# Design review: an antibody Fv against a Hyphomicrobiales BLUF domain-containing protein

The starting design was an antibody Fv whose heavy and light variable domains both sat against a BLUF domain-containing protein from Hyphomicrobiales.

Starting design: VH: DVQLQESGPSLVKPSQTLSLTCSVTGDIKDTFLISWIRKFPGNRLEYMGYVLGPKHKDYNPSLKSRISITRDTSKNQYYLDLNSVTTEDTATYYCANLEFDYWGQGTLVTVSA VL: DIVLTQSPATLSVTPGNSVSLSCRASQSVIMFLHWYQQKSHESPRLLIKFLDARESGIPSRFSGSGSGTDFTLSINSVETEDFGMYFCQQDLDNPLTFGGGTKLEIK

Target, possibly one domain of the full protein: MDLIGLTYVSIRRHKPETDPLEELRRIHQQSVRNNPDLGVTGVLLCTKNHYIQFIEGKEQTTLDLFDKIQKDKAHYNVKLRRSSTLDERQFPDWSMNVVYIQSINQALYGYEDPTSDLNPYHLTSDVLFGLLSAGTKQTLCSQLRVA

The predicted pose of the binder on its target:
């Protein structure tokens, strides 16, 4: 079986009483518990209103996980943006790296526009992957874990 | 850069199975998902379905009882089988990638006795 | 199924003039609406994705707008190479569906 990677974008489903950071901690805890047994690694990038995720692993296992992700009530309008065969893992050190960013504009260009931010559905799959890579190399992950 | 090309018979008799192949060349690592779309006489386009893996398929419900989409990763080929065809299945058949930014040239299939 | 209704069915225009092509959805598709051009004997060509994002290599005279159920493809200063069929397509809900098309032809 080949090693594959999948990238998707989705809209977060917000619950009125739920702290957004507590939701991310829950997702991280589930991934740490489940993904090692599946042999899946990846990155989940969370913005105010969207998820951007890359998962990688053996074909059957990764496709089964993606099917489960599509049915998860934490989000909706899941759109697969890239599907690839891989020679090697892109994020081998993480069963799931969960990263929160305040603004895509800030992450890409170093400034915020409080009235608008970039729409991840409009970004190319290369830019989406660049965001995922940059997120894993910055202190954004430690900010989420401290909070 | 990815190239897609449909191939198969241009004439099929009613009640037979229409079988087509989509061959993928170029930067194939990012073209893991292929969809099939057909265009009827009169310019109506219909999404048919895709395959990700043996158990991960999406078919248009209107075709679900008759359609099978499969792939051979060793050949970078994707296959469309449509069973029990009628003259209403006469169309130009296309394959396309995930985001529909790359399409094959299309192949006209006529269903006629 | 989400039905996409395109109007007009045929639009005649003199090159240099601007046009607008309409696509109406039977229910909201939010921004999950895309536009394609198809010339005679060619495959469909993606023009605009996700409401208003132009695909790479598409001239700036093409633009998308609208929301919810009402969408417009605008072509400013139509050129002779622009004549052909135009289709809208939604991917909010399965099955993916296409509009019936608008033929853009020379006046």
């Amino acid at each position: 079986m080949d090693l594959i990677g999948l990238t998707y974008v989705s809209i977060r489903r917000h619950k009125p009483e739920t702290d957004p950071l507590e939701e991310l901690r829950r997702i991280h805890q589930q991934s740490v518990r489940n993904n090692p047994d599946l042999g899946v690694t990846g990155v989940l990038l969370c913005t105010k209103n969207h998820y951007i995720q890359f998962i990688e692993g053996k074909e059957q296992t990764t496709l089964d996980l993606f099917d489960k992700i599509q049915k998860d009530k934490a989000h909706y309008n899941v759109k697969l943006r890239r599907s690839s065969t891989l020679d090697e893992r892109q994020f081998p050190d993480w069963s799931m790296n969960v990263v929160y960013i305040q603004s895509i504009n800030q992450a890409l260009y170093g400034y915020e526009d409080p009235t608008s931010d970039l729409n991840p559905y409009h970004l190319t799959s290369d830019v989406l992957f660049g965001l995922l890579s940059a997120g894993t190399k910055q202190t954004l992950c430690s900010q989420l874990r401290v909070a | 850069d990815v190239q897609l090309q449909e191939s198969g018979p241009s004439l099929v008799k009613p009640s037979q199975t229409l079988s087509l192949t989509c061959s993928v060349t170029g930067d194939i690592k990012d073209t893991f998902l292929i969809s099939w779309i057909r265009k009827f006489p009169g310019n109506r386009l219909e999404y048919m379905g895709y395959v990700l893996g043996p158990k991960h398929k999406d078919y248009n419900p209107s075709l679900k009882s008759r359609i099978s989409i499969t792939r051979d990763t060793s050949k970078n080929q994707y296959y469309l089988d449509l069973n029990s065809v009628t003259t209403e299945d006469t169309a130009t058949y296309y394959c396309a990638n995930l985001e529909f930014d790359y399409w094959g040239q299309g192949t006209l299939v006529t269903v006629s006795a | 199924d989400i039905v996409l209704t395109q109007s007009p069915a045929t639009l005649s225009v003199t090159p240099g003039n601007s046009v607008s092509l309409s696509c109406r959805a039977s229910q909201s598709v939010i921004m999950f609406l895309h536009w394609y051009q198809q010339k005679s004997h060619e495959s469909p060509r993606l023009l605009i994705k996700f409401l208003d994002a132009r695909e790479s290599g598409i001239p700036s005279r093409f633009s998308g707008s609208g929301s919810g159920t009402d969408f417009t493809l605008s072509i400013n200063s139509v050129e002779t190479e622009d004549f052909g069929m135009y289709f809208c397509q939604q991917d909010l809900d399965n099955p993916l569906t296409f509009g019936g098309g608008t033929k853009l032809e020379i006046k």

All structures and shifts in binding came from computation, not experiment. Binder residues carry H: or L: for the heavy or light chain, and target residues have no prefix. Numbering is sequential along each chain.

At the centre of the interface, H:L98 of CDR-H3 lay across the target strand residues L80, R81 and R82, while H:E99 formed a salt bridge with R81. CDR-H1 continued along S83 to T85 and reached I4, and CDR-H2 leaned on the helix bearing L63 and D64. The light chain covered N77, K79, Y121 and H122. This Fv was the first working design, and each mutant was compared with the working design of the time.

## 1. H:H56R

With H:H56R in CDR-H2, computed binding went down. The histidine had rested against L63 and D64, hydrogen bonding to D64 and to the backbone of L63. Arginine kept the packing but exchanged those bonds for a salt bridge with D64. A charge pair apparently did not make up for the histidine's close fit, and the change was dropped.

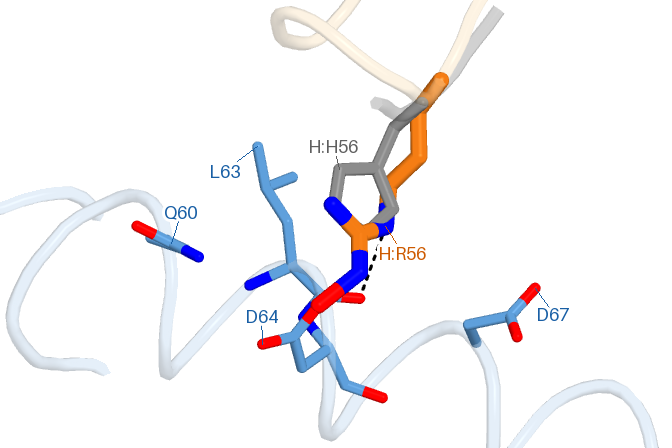
H:H56R near Q60, L63, D64 and D67, with the old side chain gray, the new one orange and target residues blue. Dashes in these pictures mark polar contacts in a single prediction; a bond that most other predictions lack is treated as absent in the text.

## 2. L:D91E

L:D91E in CDR-L3 lowered computed binding and was set aside. Both acids made a backbone hydrogen bond to K79, and the longer glutamate also lay against that lysine. No contact was lost, so the contacts did not explain the decline.

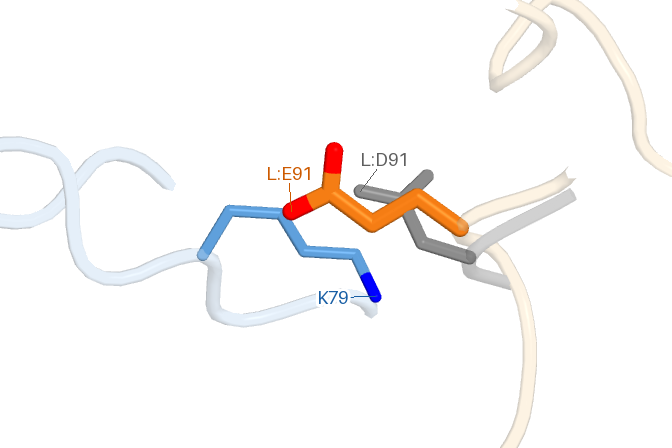
L:D91E beside target K79.

## 3. H:P54S

After H:P54S in CDR-H2, computed binding was about the same. Proline had only grazed E59 and Q60. Serine made a backbone hydrogen bond to E59, but nearby H:H56 lost its hydrogen bond to D64. The gain and loss may have cancelled, and proline stayed.

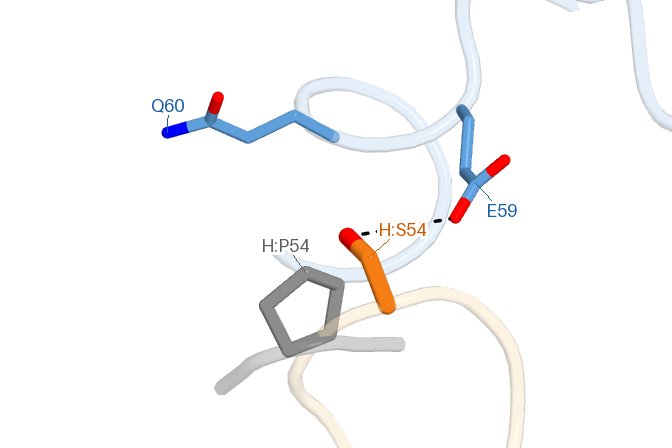
H:P54S with target E59 and Q60.

## 4. L:F50L

L:F50L in CDR-L2 sent computed binding sharply down and was discarded. Phenylalanine had lain against Y121 and made a backbone hydrogen bond to H122. The leucine mutant could not be placed reliably on the target, so its contacts were unknown. Leucine is also hydrophobic, which suggested that the broad, flat ring mattered.

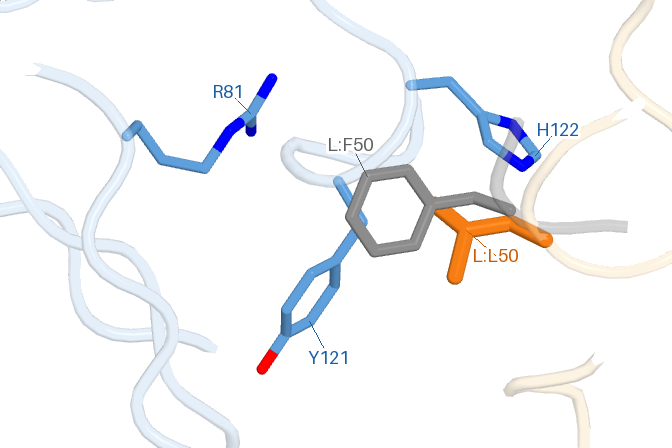
L:F50L with target R81, Y121 and H122.

## 5. H:L52I

When H:L52I was made in CDR-H2, computed binding fell. Leucine had spanned L63 on the helix and L80 on the strand. Isoleucine reached only L63, although H:H56 gained contact with D67. Branching closer to the backbone probably suited this gap less well, and leucine was retained.

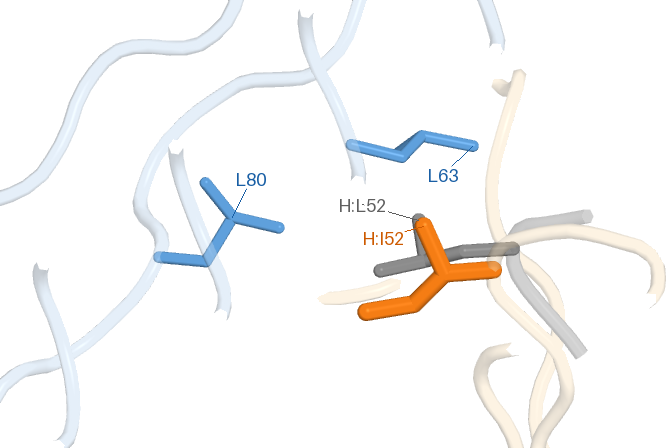
H:L52I with target L63 and L80.

## 6. H:L98W

H:L98W in CDR-H3 brought a large drop in computed binding. Leucine had covered L80, R81 and R82 in the middle of the site, and tryptophan left no trustworthy model of the complex. Its bulky double ring may not have fitted against the strand. The working design was unchanged.

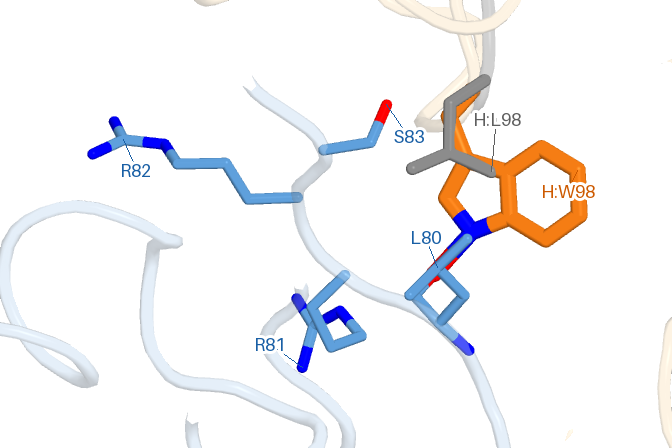
H:L98W with target L80, R81, R82 and S83.

## 7. L:A53W

With L:A53W in CDR-L2, computed binding went far down. Alanine had set its methyl group against H122, whereas the mutant had no dependable bound position. A site close enough for alanine to touch plausibly lacked room for tryptophan, and alanine remained.

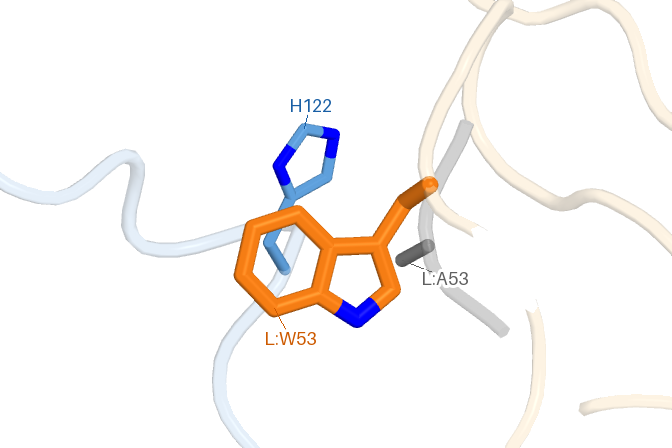
L:A53W beside target H122.

## 8. L:I30D

L:I30D in CDR-L1 raised computed binding. Isoleucine had hardly reached the loop residue N77, but aspartate hydrogen bonded to it. Elsewhere, L:M31 came against H122 and L:D91 against K79. A carboxylate can accept a hydrogen bond from an asparagine amide, so it likely suited this polar spot better than a hydrocarbon did. This mutant became the working design.

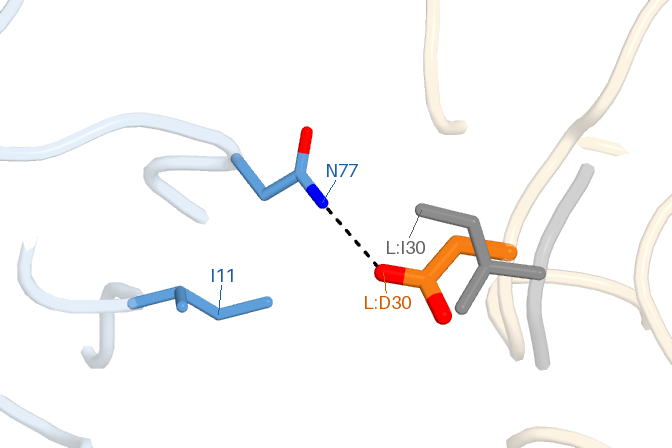
L:I30D with target I11 and N77.

## 9. L:F50R

After L:F50R, computed binding fell steeply. In the working design, phenylalanine touched R81 and Y121 and kept its backbone hydrogen bond to H122. Arginine still met Y121 and bonded to its backbone, but lost the H122 bond and put positive charge near R81.

A new salt bridge between H:D30 and R82 did not compensate. Repulsion may have contributed, though the missing aromatic ring was what this mutant shared with L:F50L. Phenylalanine stayed.

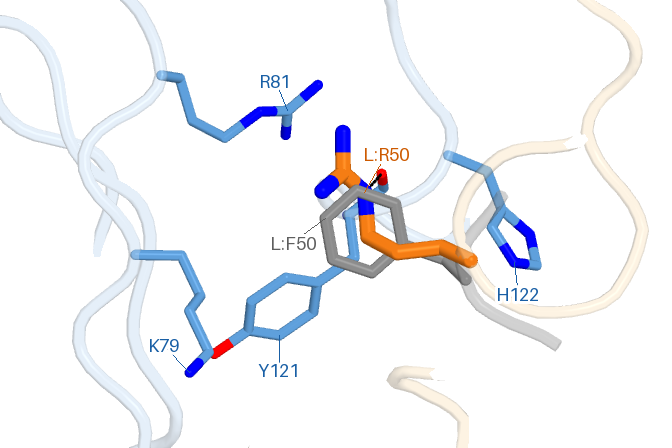
L:F50R with target K79, R81, Y121 and H122.

## 10. H:G53Y

H:G53Y in CDR-H2 cut computed binding heavily and was not kept. Glycine had skimmed E59 and L63, and with tyrosine the bound arrangement was too uncertain to interpret. The loop may have needed either glycine's small size or its backbone freedom beside the helix.

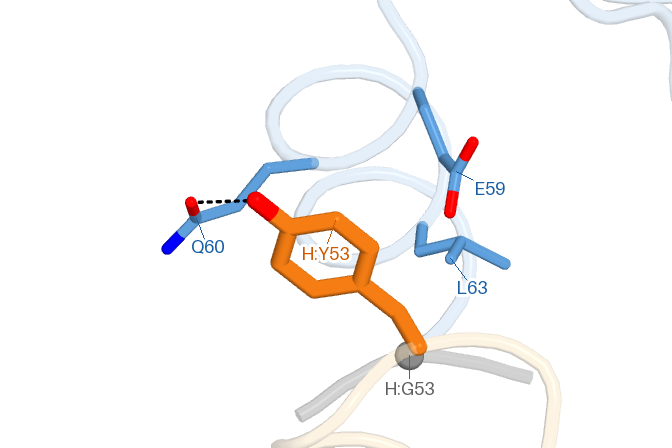
H:G53Y with target E59, Q60 and L63.

## 11. H:H56R

H:H56R, now made alongside L:I30D, left computed binding roughly level. Histidine had contacted L63 and D64, hydrogen bonding to the side chain and backbone of D64. Arginine reached further along the helix, to a salt bridge with D67 and a hydrogen bond with Q70.

These partners differed from those in mutant 1, which may be why the same change cost less here. It brought no advantage either time, and histidine remained.

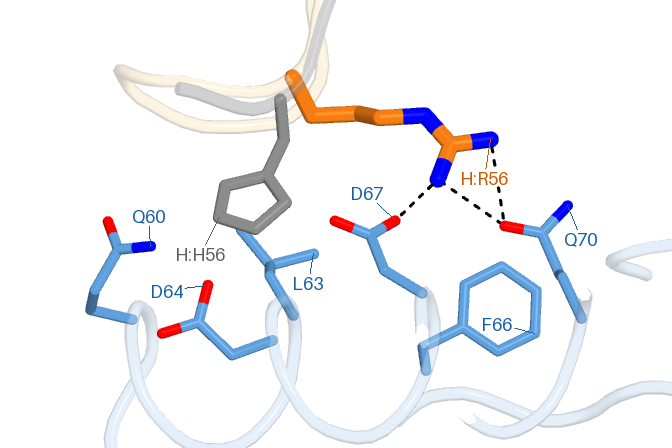
H:H56R with target residues including L63, D64, D67 and Q70.

## 12. H:G53F

With H:G53F, computed binding went down by a wide margin. Despite its size, phenylalanine made only glancing contact with E59 and L63, as glycine had. H:D30 gained a salt bridge with R82, but H:F32 left I4, H:H56 lost a hydrogen bond to D64, and L:D91 lost its packing against K79.

Together with the tyrosine result, these scattered losses suggested that a ring here disturbed how the whole Fv sat. Glycine was kept.

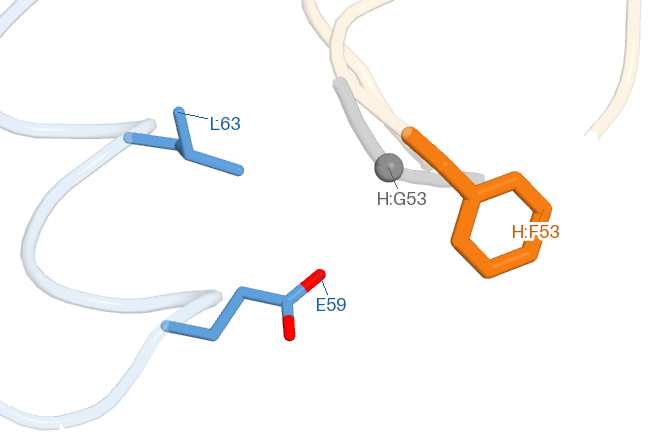
H:G53F with target E59 and L63.

## 13. H:F32L

After H:F32L in CDR-H1, computed binding went up. Phenylalanine had touched I4, E59 and S83, while leucine kept I4 and S83 and exchanged E59 for S84. H:D30 gained the salt bridge with R82, and H:H56 lost its packing against D64.

The smaller side chain may have let the loop settle along the strand. The salt bridge alone was no guarantee, having also appeared in mutants 9 and 12. H:F32L joined L:I30D in the working design.

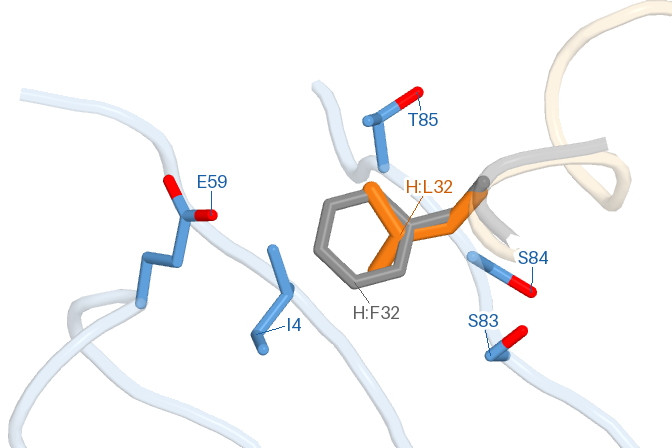
H:F32L with target I4, E59, S83, S84 and T85.

## 14. L:D91E

L:D91E, repeated on this working design, made no real difference to computed binding. Aspartate by now had a salt bridge with K79, as well as packing and a backbone hydrogen bond. Glutamate lost the bridge and kept the rest, while L:L92 gained a backbone hydrogen bond to K79 that perhaps offset the loss. Aspartate stayed.

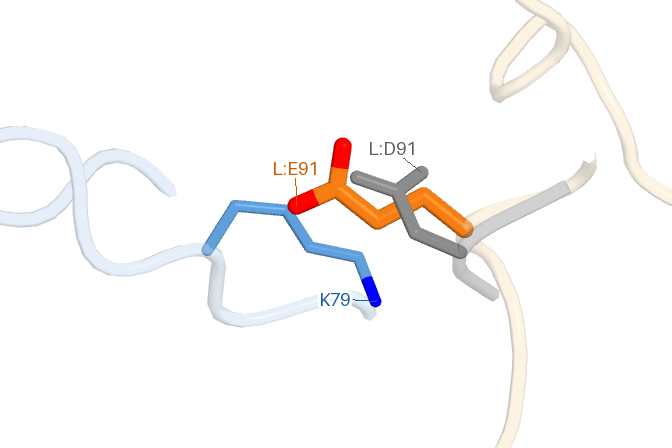
L:D91E next to target K79.

## 15. L:F32Y

L:F32Y in CDR-L1 drove computed binding far down. Tyrosine preserved the ring's contacts with N77, K79 and Y121 and added a hydrogen bond to N77, while L:F50 gained packing against H122. However, L:D30 lost its own bond to N77, and H:D30 lost its salt bridge with R82.

The added hydroxyl may have displaced the aspartate as the partner of N77, creating a new bond at the expense of a better arrangement. The change was dropped.

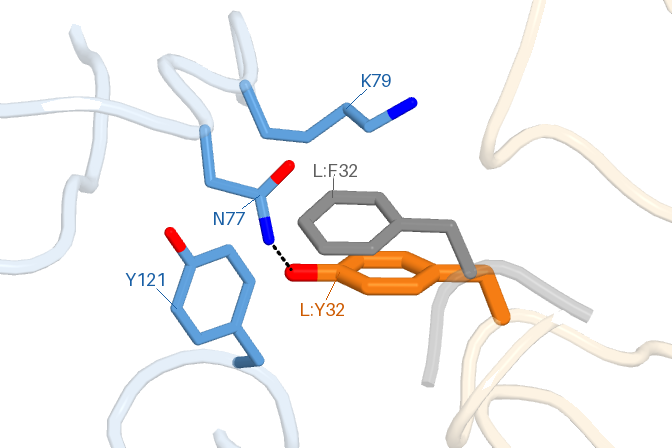
L:F32Y with target N77, K79 and Y121.

## 16. L:M31I

With L:M31I in CDR-L1, computed binding held about steady. Methionine and isoleucine both rested on Y121, and no other contact changed. Either hydrophobic shape seemed adequate against the ring, and methionine remained in the working design.

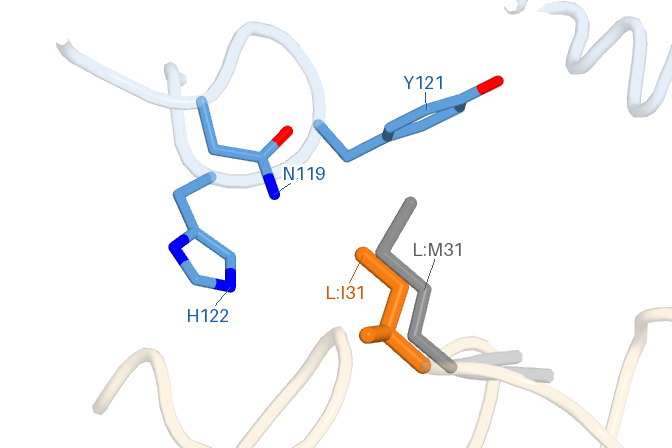
L:M31I with target N119, Y121 and H122.

## 17. H:L32V

H:L32V in CDR-H1 reduced computed binding and was not adopted. Valine retained leucine's contacts with S83 and S84 but no longer reached I4, and H:D30 lost both its packing and its salt bridge with R82. Among phenylalanine, leucine and valine, the middle size appeared to balance reach and fit best.

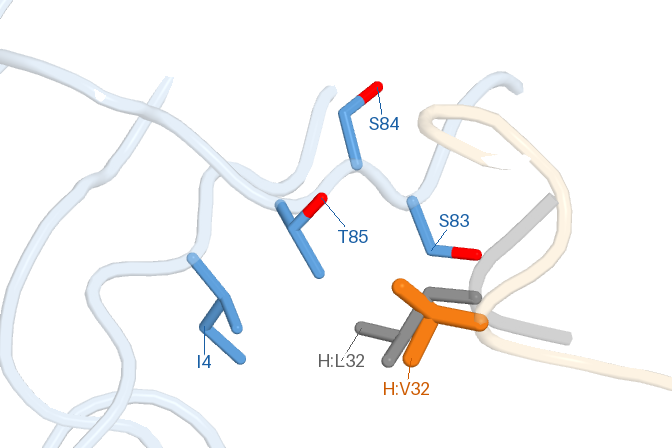
H:L32V with target I4, S83, S84 and T85.

## The final design

The best design was mutant 13, which carried L:I30D and H:F32L. Its computed binding was far above that of the start, and its interface was predicted with confidence.

Final design: VH: DVQLQESGPSLVKPSQTLSLTCSVTGDIKDTLLISWIRKFPGNRLEYMGYVLGPKHKDYNPSLKSRISITRDTSKNQYYLDLNSVTTEDTATYYCANLEFDYWGQGTLVTVSA VL: DIVLTQSPATLSVTPGNSVSLSCRASQSVDMFLHWYQQKSHESPRLLIKFLDARESGIPSRFSGSGSGTDFTLSINSVETEDFGMYFCQQDLDNPLTFGGGTKLEIK

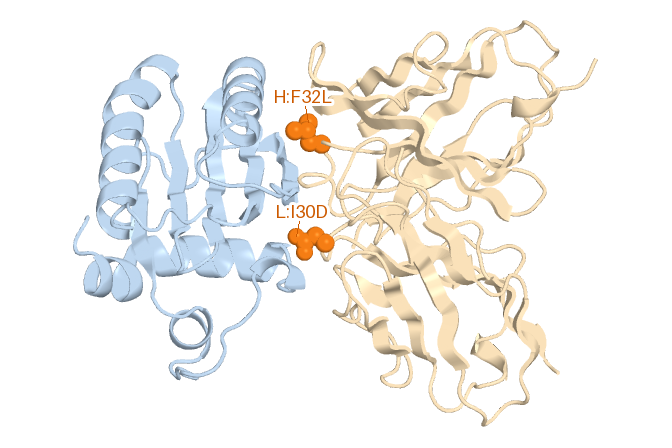
The whole final complex, with the target pale blue, the binder pale orange, and the side chains changed by L:I30D and H:F32L as orange spheres.

## What the predictions favored

The modelled interface centred on the target strand from K79 to T85. H:L98 supplied hydrophobic contact, H:K29 and H:L33 made backbone hydrogen bonds, and the acids L:D91, H:E99 and H:D30 paired with K79, R81 and R82 respectively. Of these, only H:L98 and L:D91 were varied, and neither was bettered. Beside I4, the predictions favored the mid-sized H:L32 over a larger or smaller hydrophobe.

Along the helix bearing L63, they favored leucine at H:L52 and glycine at H:G53, and arginine offered nothing over the hydrogen bonding of H:H56. Around Y121 they favored phenylalanine at both L:F32 and L:F50, with the small L:A53 against H122, while L:M31 tolerated isoleucine. N77 was better served by a hydrogen bond acceptor, L:D30, than by a hydrophobe.

The predictions weighed most strongly against large rings at H:G53, H:L98 and L:A53, removing the ring at L:F50 (whether for leucine or for a positive charge near R81), and adding a hydroxyl at L:F32. Overall, they favored closely fitting hydrophobic side chains bordered by acids that faced the target's basic and polar groups.